A histidine lies in the site we'll be looking at, with arginines for neighbors. It belongs to the phosphohistidine phosphatase SixA of Enterobacterales, and our binder was a 63-residue helical miniprotein. All the structures and outcomes here came from computation, and none was measured at the bench.

Here is the target: MQVFIMRHGEAALEAASDSIRPLTTRGHDESVCMASWLQTQSCKIEKVLVSPYLRAQQTLAAVREGLALPENVEVMPELTPGGDPAMVGCYLEALAKTGVGSVLVISHLPLVGYLVSELCPEEAPPMFATSAIAGVSFDISTERGVFDWQVGPAQVLAKV

And here is the starting binder: MSEEERRFILFMLEMLEPAKNIATDLRFWLRDKGETETAEAIKKLVDILMERIKFLKEKLAKQ

This is the structural model for those sequences.
């Protein structure tokens, strides 16, 4: 199973609460850019897991502008910043066993880094820029992931 | 400005923007955990980072 782990885009500096902090224009545009880049990688996303936080929901909406995504979207409270990476890892393993071939996960620091380490036991949690995506190949037979790559907006935009 | 100066400004922004975004998320998470004094200290750091980022972006725009 391919797992694409994405941190939400840049969000506003101020809001009434963290859960309703919206994307900036830059956060939206960078997320569209990352989606377009992911499109060039011949990715087919079969399921989306997304945090209930507004900036994650808006990141998903921005990704749909540059990449075809399925209607199979699940809002997961476990993907909030304080979520349990072991629970998310177990759920991803269960999806792999049901025959899901690829999943896009949209979440926050620190969870996105700990999720990479949860799937890939030999990896320290990598840092994520906003809108950055990590690619993980999860093998059902070994129950282990390989951390294949990580790309952020700085790398994608520098190619111009 | 020179091409070298432009590349150096772009490098600084590449480092400062992620730092600002991490600090902003941390500020709000600390507030949610009741760590109010630390959250306010991090907000001052965010304000400093934003001022510097804004200055550098304006410098690029005026070339």
């Amino acid at each position: 199973m391919q797992v694409f782990i994405m941190r939400h885009g840049e969000a506003a500096l101020e809001a009434a609460s963290d859960s309703i902090r919206p994307l900036t224009t830059r956060g939206h545009d960078e997320s569209v850019c990352m989606a377009s880049w992911l499109q060039t990688q011949s990715c087919k996303i079969e399921k989306v897991l997304v945090s209930p936080y507004l900036r994650a929901q808006q990141t998903l909406a921005a990704v749909r502008e540059g990449l075809a995504l399925p209607e199979n979207v699940e809002v997961m409270p476990e993907l909030t910043p304080g979520g349990d990476p072991a629970m998310v890892g177990c759920y991803l393993e269960a999806l792999a066993k049901t025959g899901v071939g690829s999943v896009l996960v949209i979440s926050h620091l620190p969870l996105v880094g700990y999720l990479v380490s949860e799937l890939c036991p030999e990896e320290a949690p990598p840092m994520f820029a906003t809108s950055a995506i990590a690619g993980v190949s999860f093998d059902i037979s070994t129950e282990r992931g390989v951390f294949d790559w990580q790309v952020g907006p700085a790398q994608v935009l520098a190619k111009v | 400005m020179s091409e070298e100066e432009r590349r150096f400004i772009l490098f600084m922004l590449e480092m400062l923007e992620p730092a600002k975004n991490i600090a902003t998320d941390l500020r709000f998470w600390l507030r949610d955990k009741g760590e109010t004094e630390t959250a306010e200290a991090i907000k001052k750091l965010v304000d400093i980072l934003m001022e510097r980022i804004k200055f550098l972006k304006e410098k690029l725009a005026k070339q």

The binder faced the site mainly with its first helix, from E17 to D32, while M50 on the second helix rested against the target's L13. Each variant carried one edit and was compared with the parent sequence, meaning the best design up to that point.

## Variant 1: E14N

We began with E14N, on the binder's first helix, and the ranking stayed about level. Glutamate had only grazed the target's A154, and asparagine did the same. With so little contact, the negative charge apparently mattered little, and the parent sequence stood.

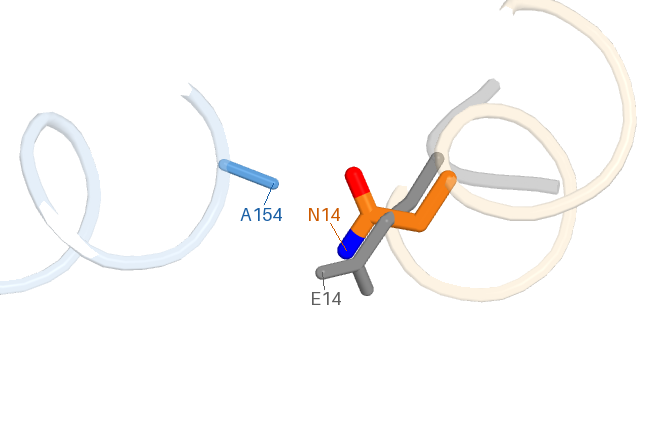
The binder's E14N edit beside A154, with the old side chain in gray, the new one in orange and the target in blue. Dashes in these pictures mark polar contacts in a single prediction; the text counts only contacts that most of the models share.

## Variant 2: K20H

Further along that helix, K20H underperformed in silico. The lysine had formed a salt bridge with the target's E10, whereas the histidine variant could not be placed with confidence. Histidine is shorter and mostly neutral, so it was probably a poor substitute opposite that carboxylate.

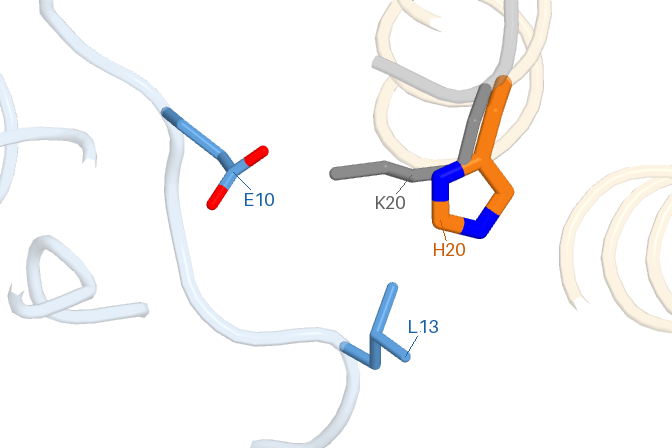
K20H, shown with the target's E10 and L13.

## Variant 3: P18N

P18N, also in the first helix, was computed to be favorable. Proline had made no consistent contact with the target, and asparagine merely brushed the target's A129, which hardly explains the gain. The benefit may have been internal, since proline lacks the backbone NH that a helix uses for hydrogen bonding. This variant became the parent sequence.

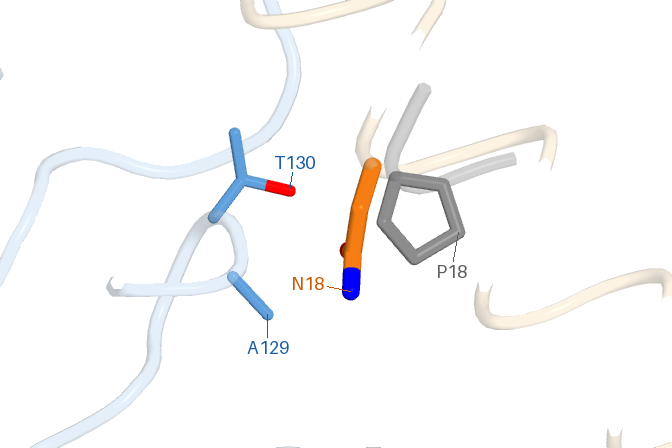
P18N near the target's A129 and T130.

## Variant 4: K43L

On the second helix, K43L was less likely to bind, by the model. Both side chains made only glancing contact with the target's E14. Perhaps a positive charge was useful near that glutamate even at a distance, or leucine was ill suited to a polar setting. Lysine stayed.

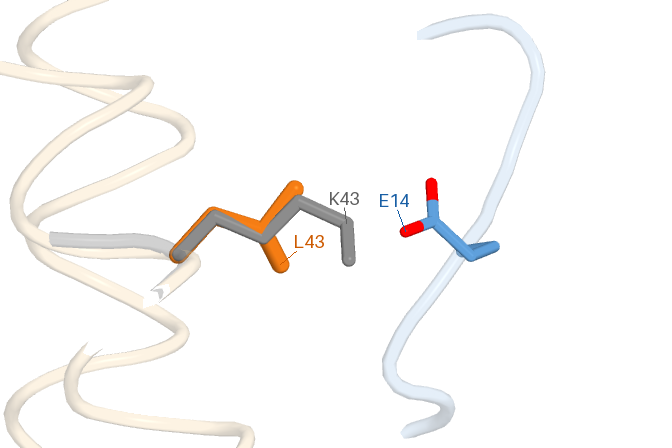
K43L alongside the target's E14.

## Variant 5: R27L

Back on the first helix, R27L ranked worse. Arginine had hydrogen-bonded to the backbone of the target's L13 and formed a salt bridge with the target's E14. Leucine held no lasting contact, and although the binder's D32 was no longer close to the like-charged target D18, that brought no net benefit. A greasy side chain may have been out of place beside these polar groups.

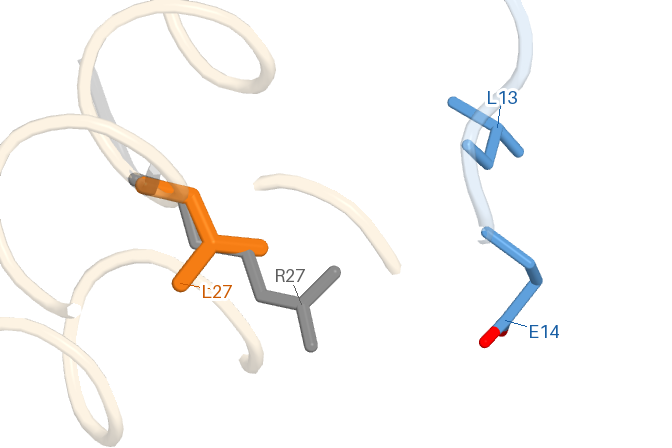
R27L with the target's L13 and E14.

## Variant 6: T24E

T24E, one helical turn earlier, was computed to be strongly unfavorable. Threonine had nestled against the target's L13, and with glutamate the model found no reliable binding arrangement. The likely trouble was a longer side chain in a snug spot, made worse by putting a charge against a leucine.

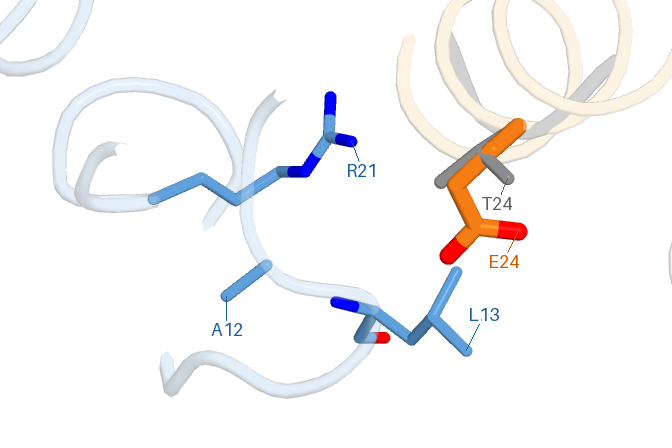
T24E among the target's A12, L13 and R21.

## Variant 7: D25N

Next door, D25N ranked far worse. Aspartate had formed salt bridges with the target's R7 and R21 and a hydrogen bond with its H8, the histidine we started with. The asparagine variant had no dependable pose. Since the two side chains are nearly the same size, this pointed to the negative charge as the feature that suited the arginine-rich pocket.

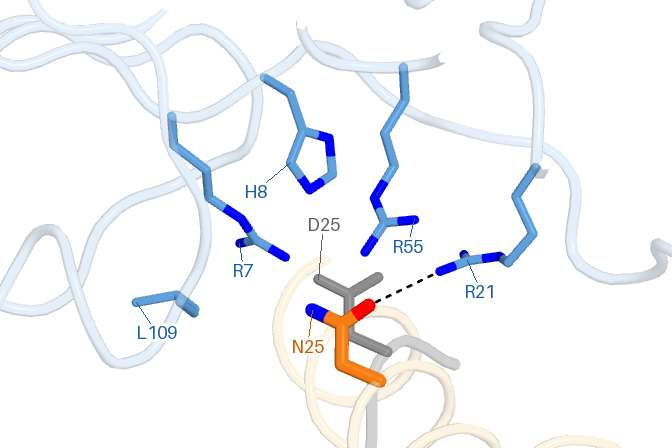
D25N with the target's R7, H8, R21, R55 and L109.

## Variant 8: R27Q

R27Q performed about as well as the parent sequence in silico. Glutamine kept neither of arginine's links to the target's L13 and E14. Elsewhere, the binder's E14 gained a hydrogen bond to the target's Q155, while the binder's K20 lost its packing against the target's L13. Arginine's contacts therefore looked dispensable, at least with a polar replacement, but the edit was not carried forward.

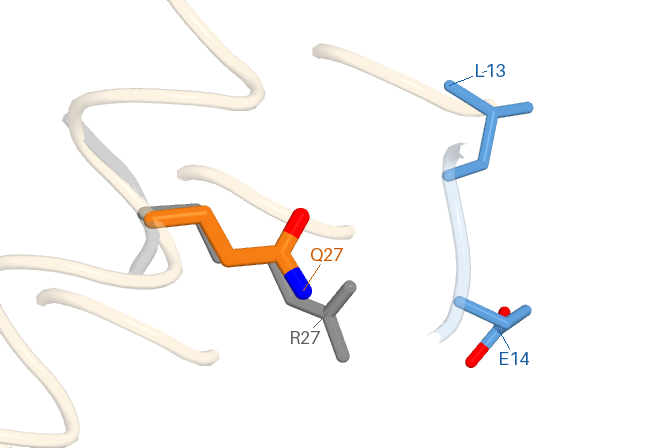
R27Q next to the target's L13 and E14.

## Variant 9: E17W

With E17W, on the first helix, the ranking hardly moved. Glutamate had packed against the target's R26 and formed a salt bridge with it, but had also sat near the like-charged target E10. Tryptophan kept the packing and hydrogen-bonded to that E10, and the binder's K20 no longer lay close to the target's R26. The gains may simply have offset the lost salt bridge, and the parent sequence was retained.

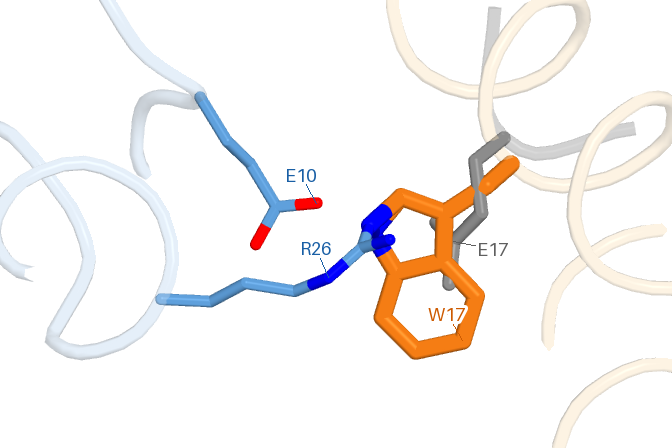
E17W with the target's E10 and R26.

## Variant 10: K43R

K43R was computed to be roughly neutral. Like lysine, arginine just skimmed the target's E14 from the second helix. Set beside the leucine result, this suggested that either positive side chain would serve here. Lysine remained in the parent sequence.

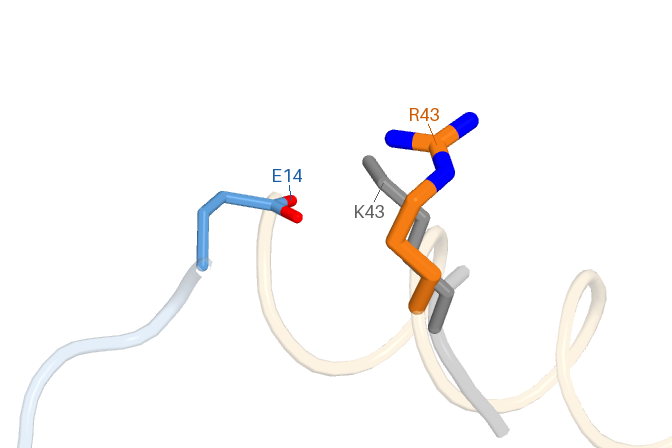
K43R near the target's E14.

## Variant 11: R27T

R27T was about as likely to bind as the parent sequence, by the model. Threonine gave up arginine's contacts with the target's L13 and E14, but the binder's K43 now formed a salt bridge with that glutamate. The lysine may have compensated, and once again a polar residue was tolerated at position 27. The edit was not adopted.

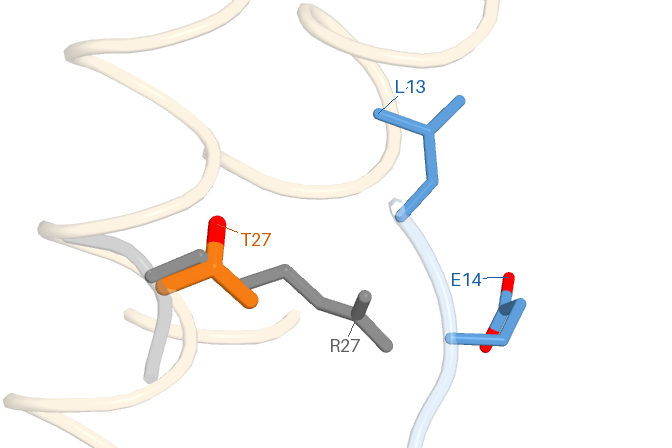
R27T facing the target's L13 and E14.

## Variant 12: K20G

K20G underperformed by a wide margin in silico. In the parent sequence, lysine paired with the target's E10 and packed on its L13, despite lying near the positive target R26. With glycine, the binder's placement became uncertain. Glycine offers neither charge nor packing surface and tends to loosen helices, all of which may have contributed.

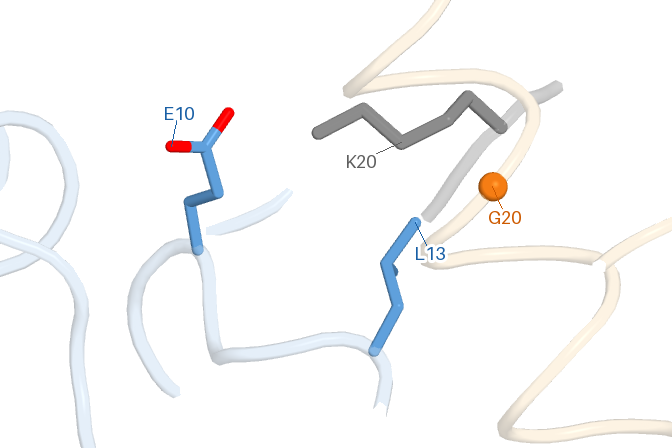
K20G with the target's E10 and L13.

## Variant 13: R27F

R27F was computed to be unfavorable. The ring found no stable contact to replace arginine's bonds to the target's L13 and E14. All four replacements had lost those bonds, yet only leucine and phenylalanine fell in the ranking. That suggested polarity mattered more here than the particular contacts.

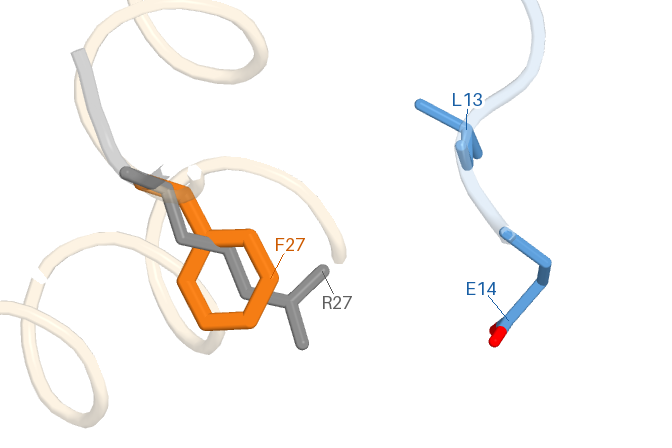
R27F beside the target's L13 and E14.

## Variant 14: T24L

T24L ranked worse than the parent sequence. Leucine preserved threonine's packing on the target's L13 and also reached the target's R21, but the binder's K20 lost its own contact with that L13. The extra bulk may have crowded its neighbors. Both larger residues tried here had now done worse, consistent with a position that has little room to spare.

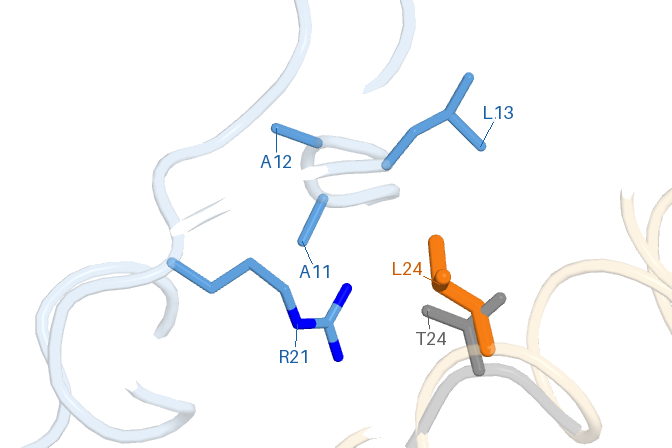
T24L with the target's A11, A12, L13 and R21.

## Variant 15: E17R

E17R outperformed the parent sequence in silico. Arginine still packed on the target's R26, though a salt bridge had become a pairing of like charges. Meanwhile, the repulsion with the target's E10 disappeared, the binder's K20 was no longer close to the target's R26, and the binder's N21 gained a backbone hydrogen bond with the target's R7.

Tryptophan had also relieved both of those charge conflicts without a gain, so that relief was not the whole explanation. A positive charge in the neighborhood of the target's E10 may have helped. R17 joined N18 in the parent sequence.

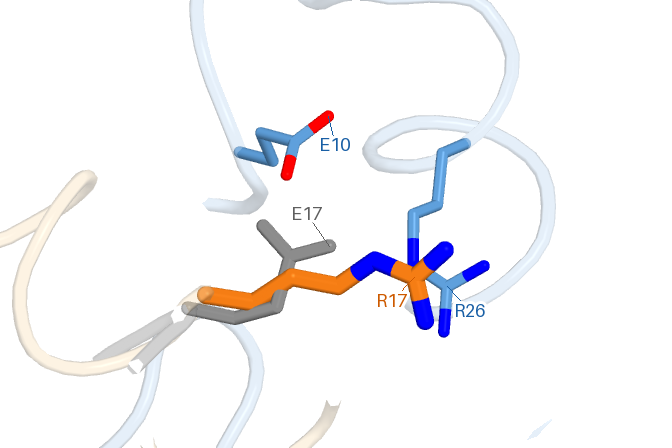
E17R with the target's E10 and R26.

## Variant 16: K20R

By the model, K20R was less likely to bind. Arginine reproduced both the salt bridge to the target's E10 and the packing on its L13, so the contacts did not account for the drop. Together with the histidine and glycine results, it suggested that lysine's slender shape mattered as well as its charge.

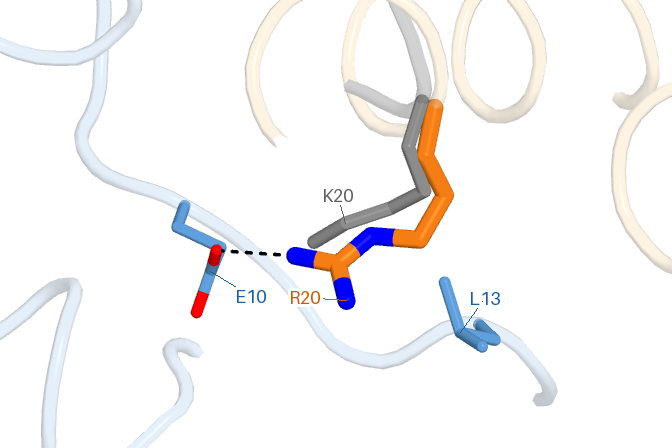
K20R against the target's E10 and L13.

## Variant 17: I22D

I22D, in the middle of the first helix, ranked better. Isoleucine had packed against the target's L109 and M127. Aspartate exchanged that packing for a salt bridge with the target's R7, which already paired with the binder's D25. The binder's W29 also gained contact with the target's P81, while the binder's N21 lost its backbone hydrogen bond with the target's R7.

A second carboxylate seemed to be worth more in this positive pocket than the hydrophobic contact it replaced. D22 entered the parent sequence.

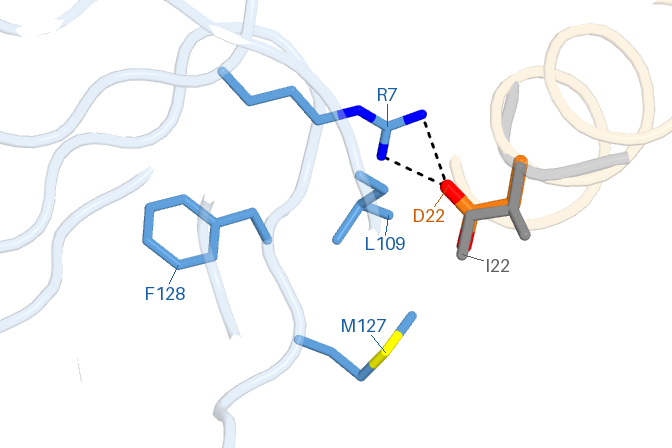
I22D with the target's R7, L109, M127 and F128.

## Variant 18: N21H

N21H, at the neighboring position, was far less likely to bind, by the model. Asparagine had packed on the target's E10 and T130 and hydrogen-bonded to the latter. Histidine left T130, packing instead on the target's E10 and L13 and hydrogen-bonding to its E10 and the backbone of its A11.

The binder's R17 gained salt bridges with the target's E10 and E30, but the binder's K20 lost its bridge to that E10. The ring probably disturbed a well-fitted polar network, and the new contacts did not make up for it.

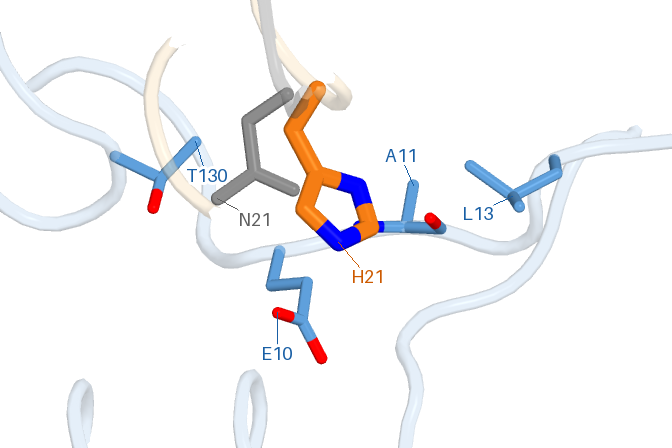
N21H among the target's E10, A11, L13 and T130.

## What the target asked of a binder

The best design overall carried E17R, P18N and I22D, and it ranked far better than the start, with a confidently predicted interface.

Here is its sequence: MSEEERRFILFMLEMLRNAKNDATDLRFWLRDKGETETAEAIKKLVDILMERIKFLKEKLAKQ

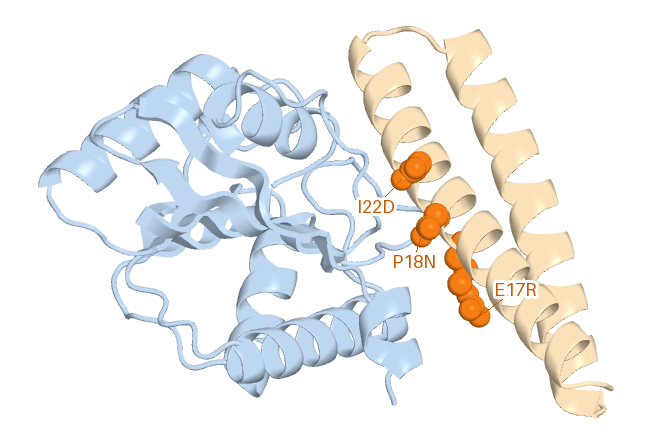
The whole final complex, with the target in pale blue, the binder in pale orange and the side chains that differ from the start as orange spheres.

So what did the predictions favor? At the center, they favored negative charge: the binder's D25 engaging the target's R7, H8 and R21, and D22 adding another bridge to the target's R7. Around those aspartates, they preferred a precise fit, with the binder's K20 paired to the target's E10, N21 hydrogen-bonded to the target's T130, and a compact T24 against the target's L13. The binder's F28 and M50 also packed on that leucine, and its W29 on the target's P81 and P110, though these three positions were never varied.

Toward the edges, the model preferred arginine at binder position 17 and asparagine over proline at 18, and it accepted several polar side chains at 27 and either lysine or arginine at 43. It disfavored hydrophobic residues at 27 and 43, and every replacement tried for K20. The largest predicted penalties came from removing the charge at 25, stripping away the side chain at 20, or putting histidine at 21 or glutamate at 24.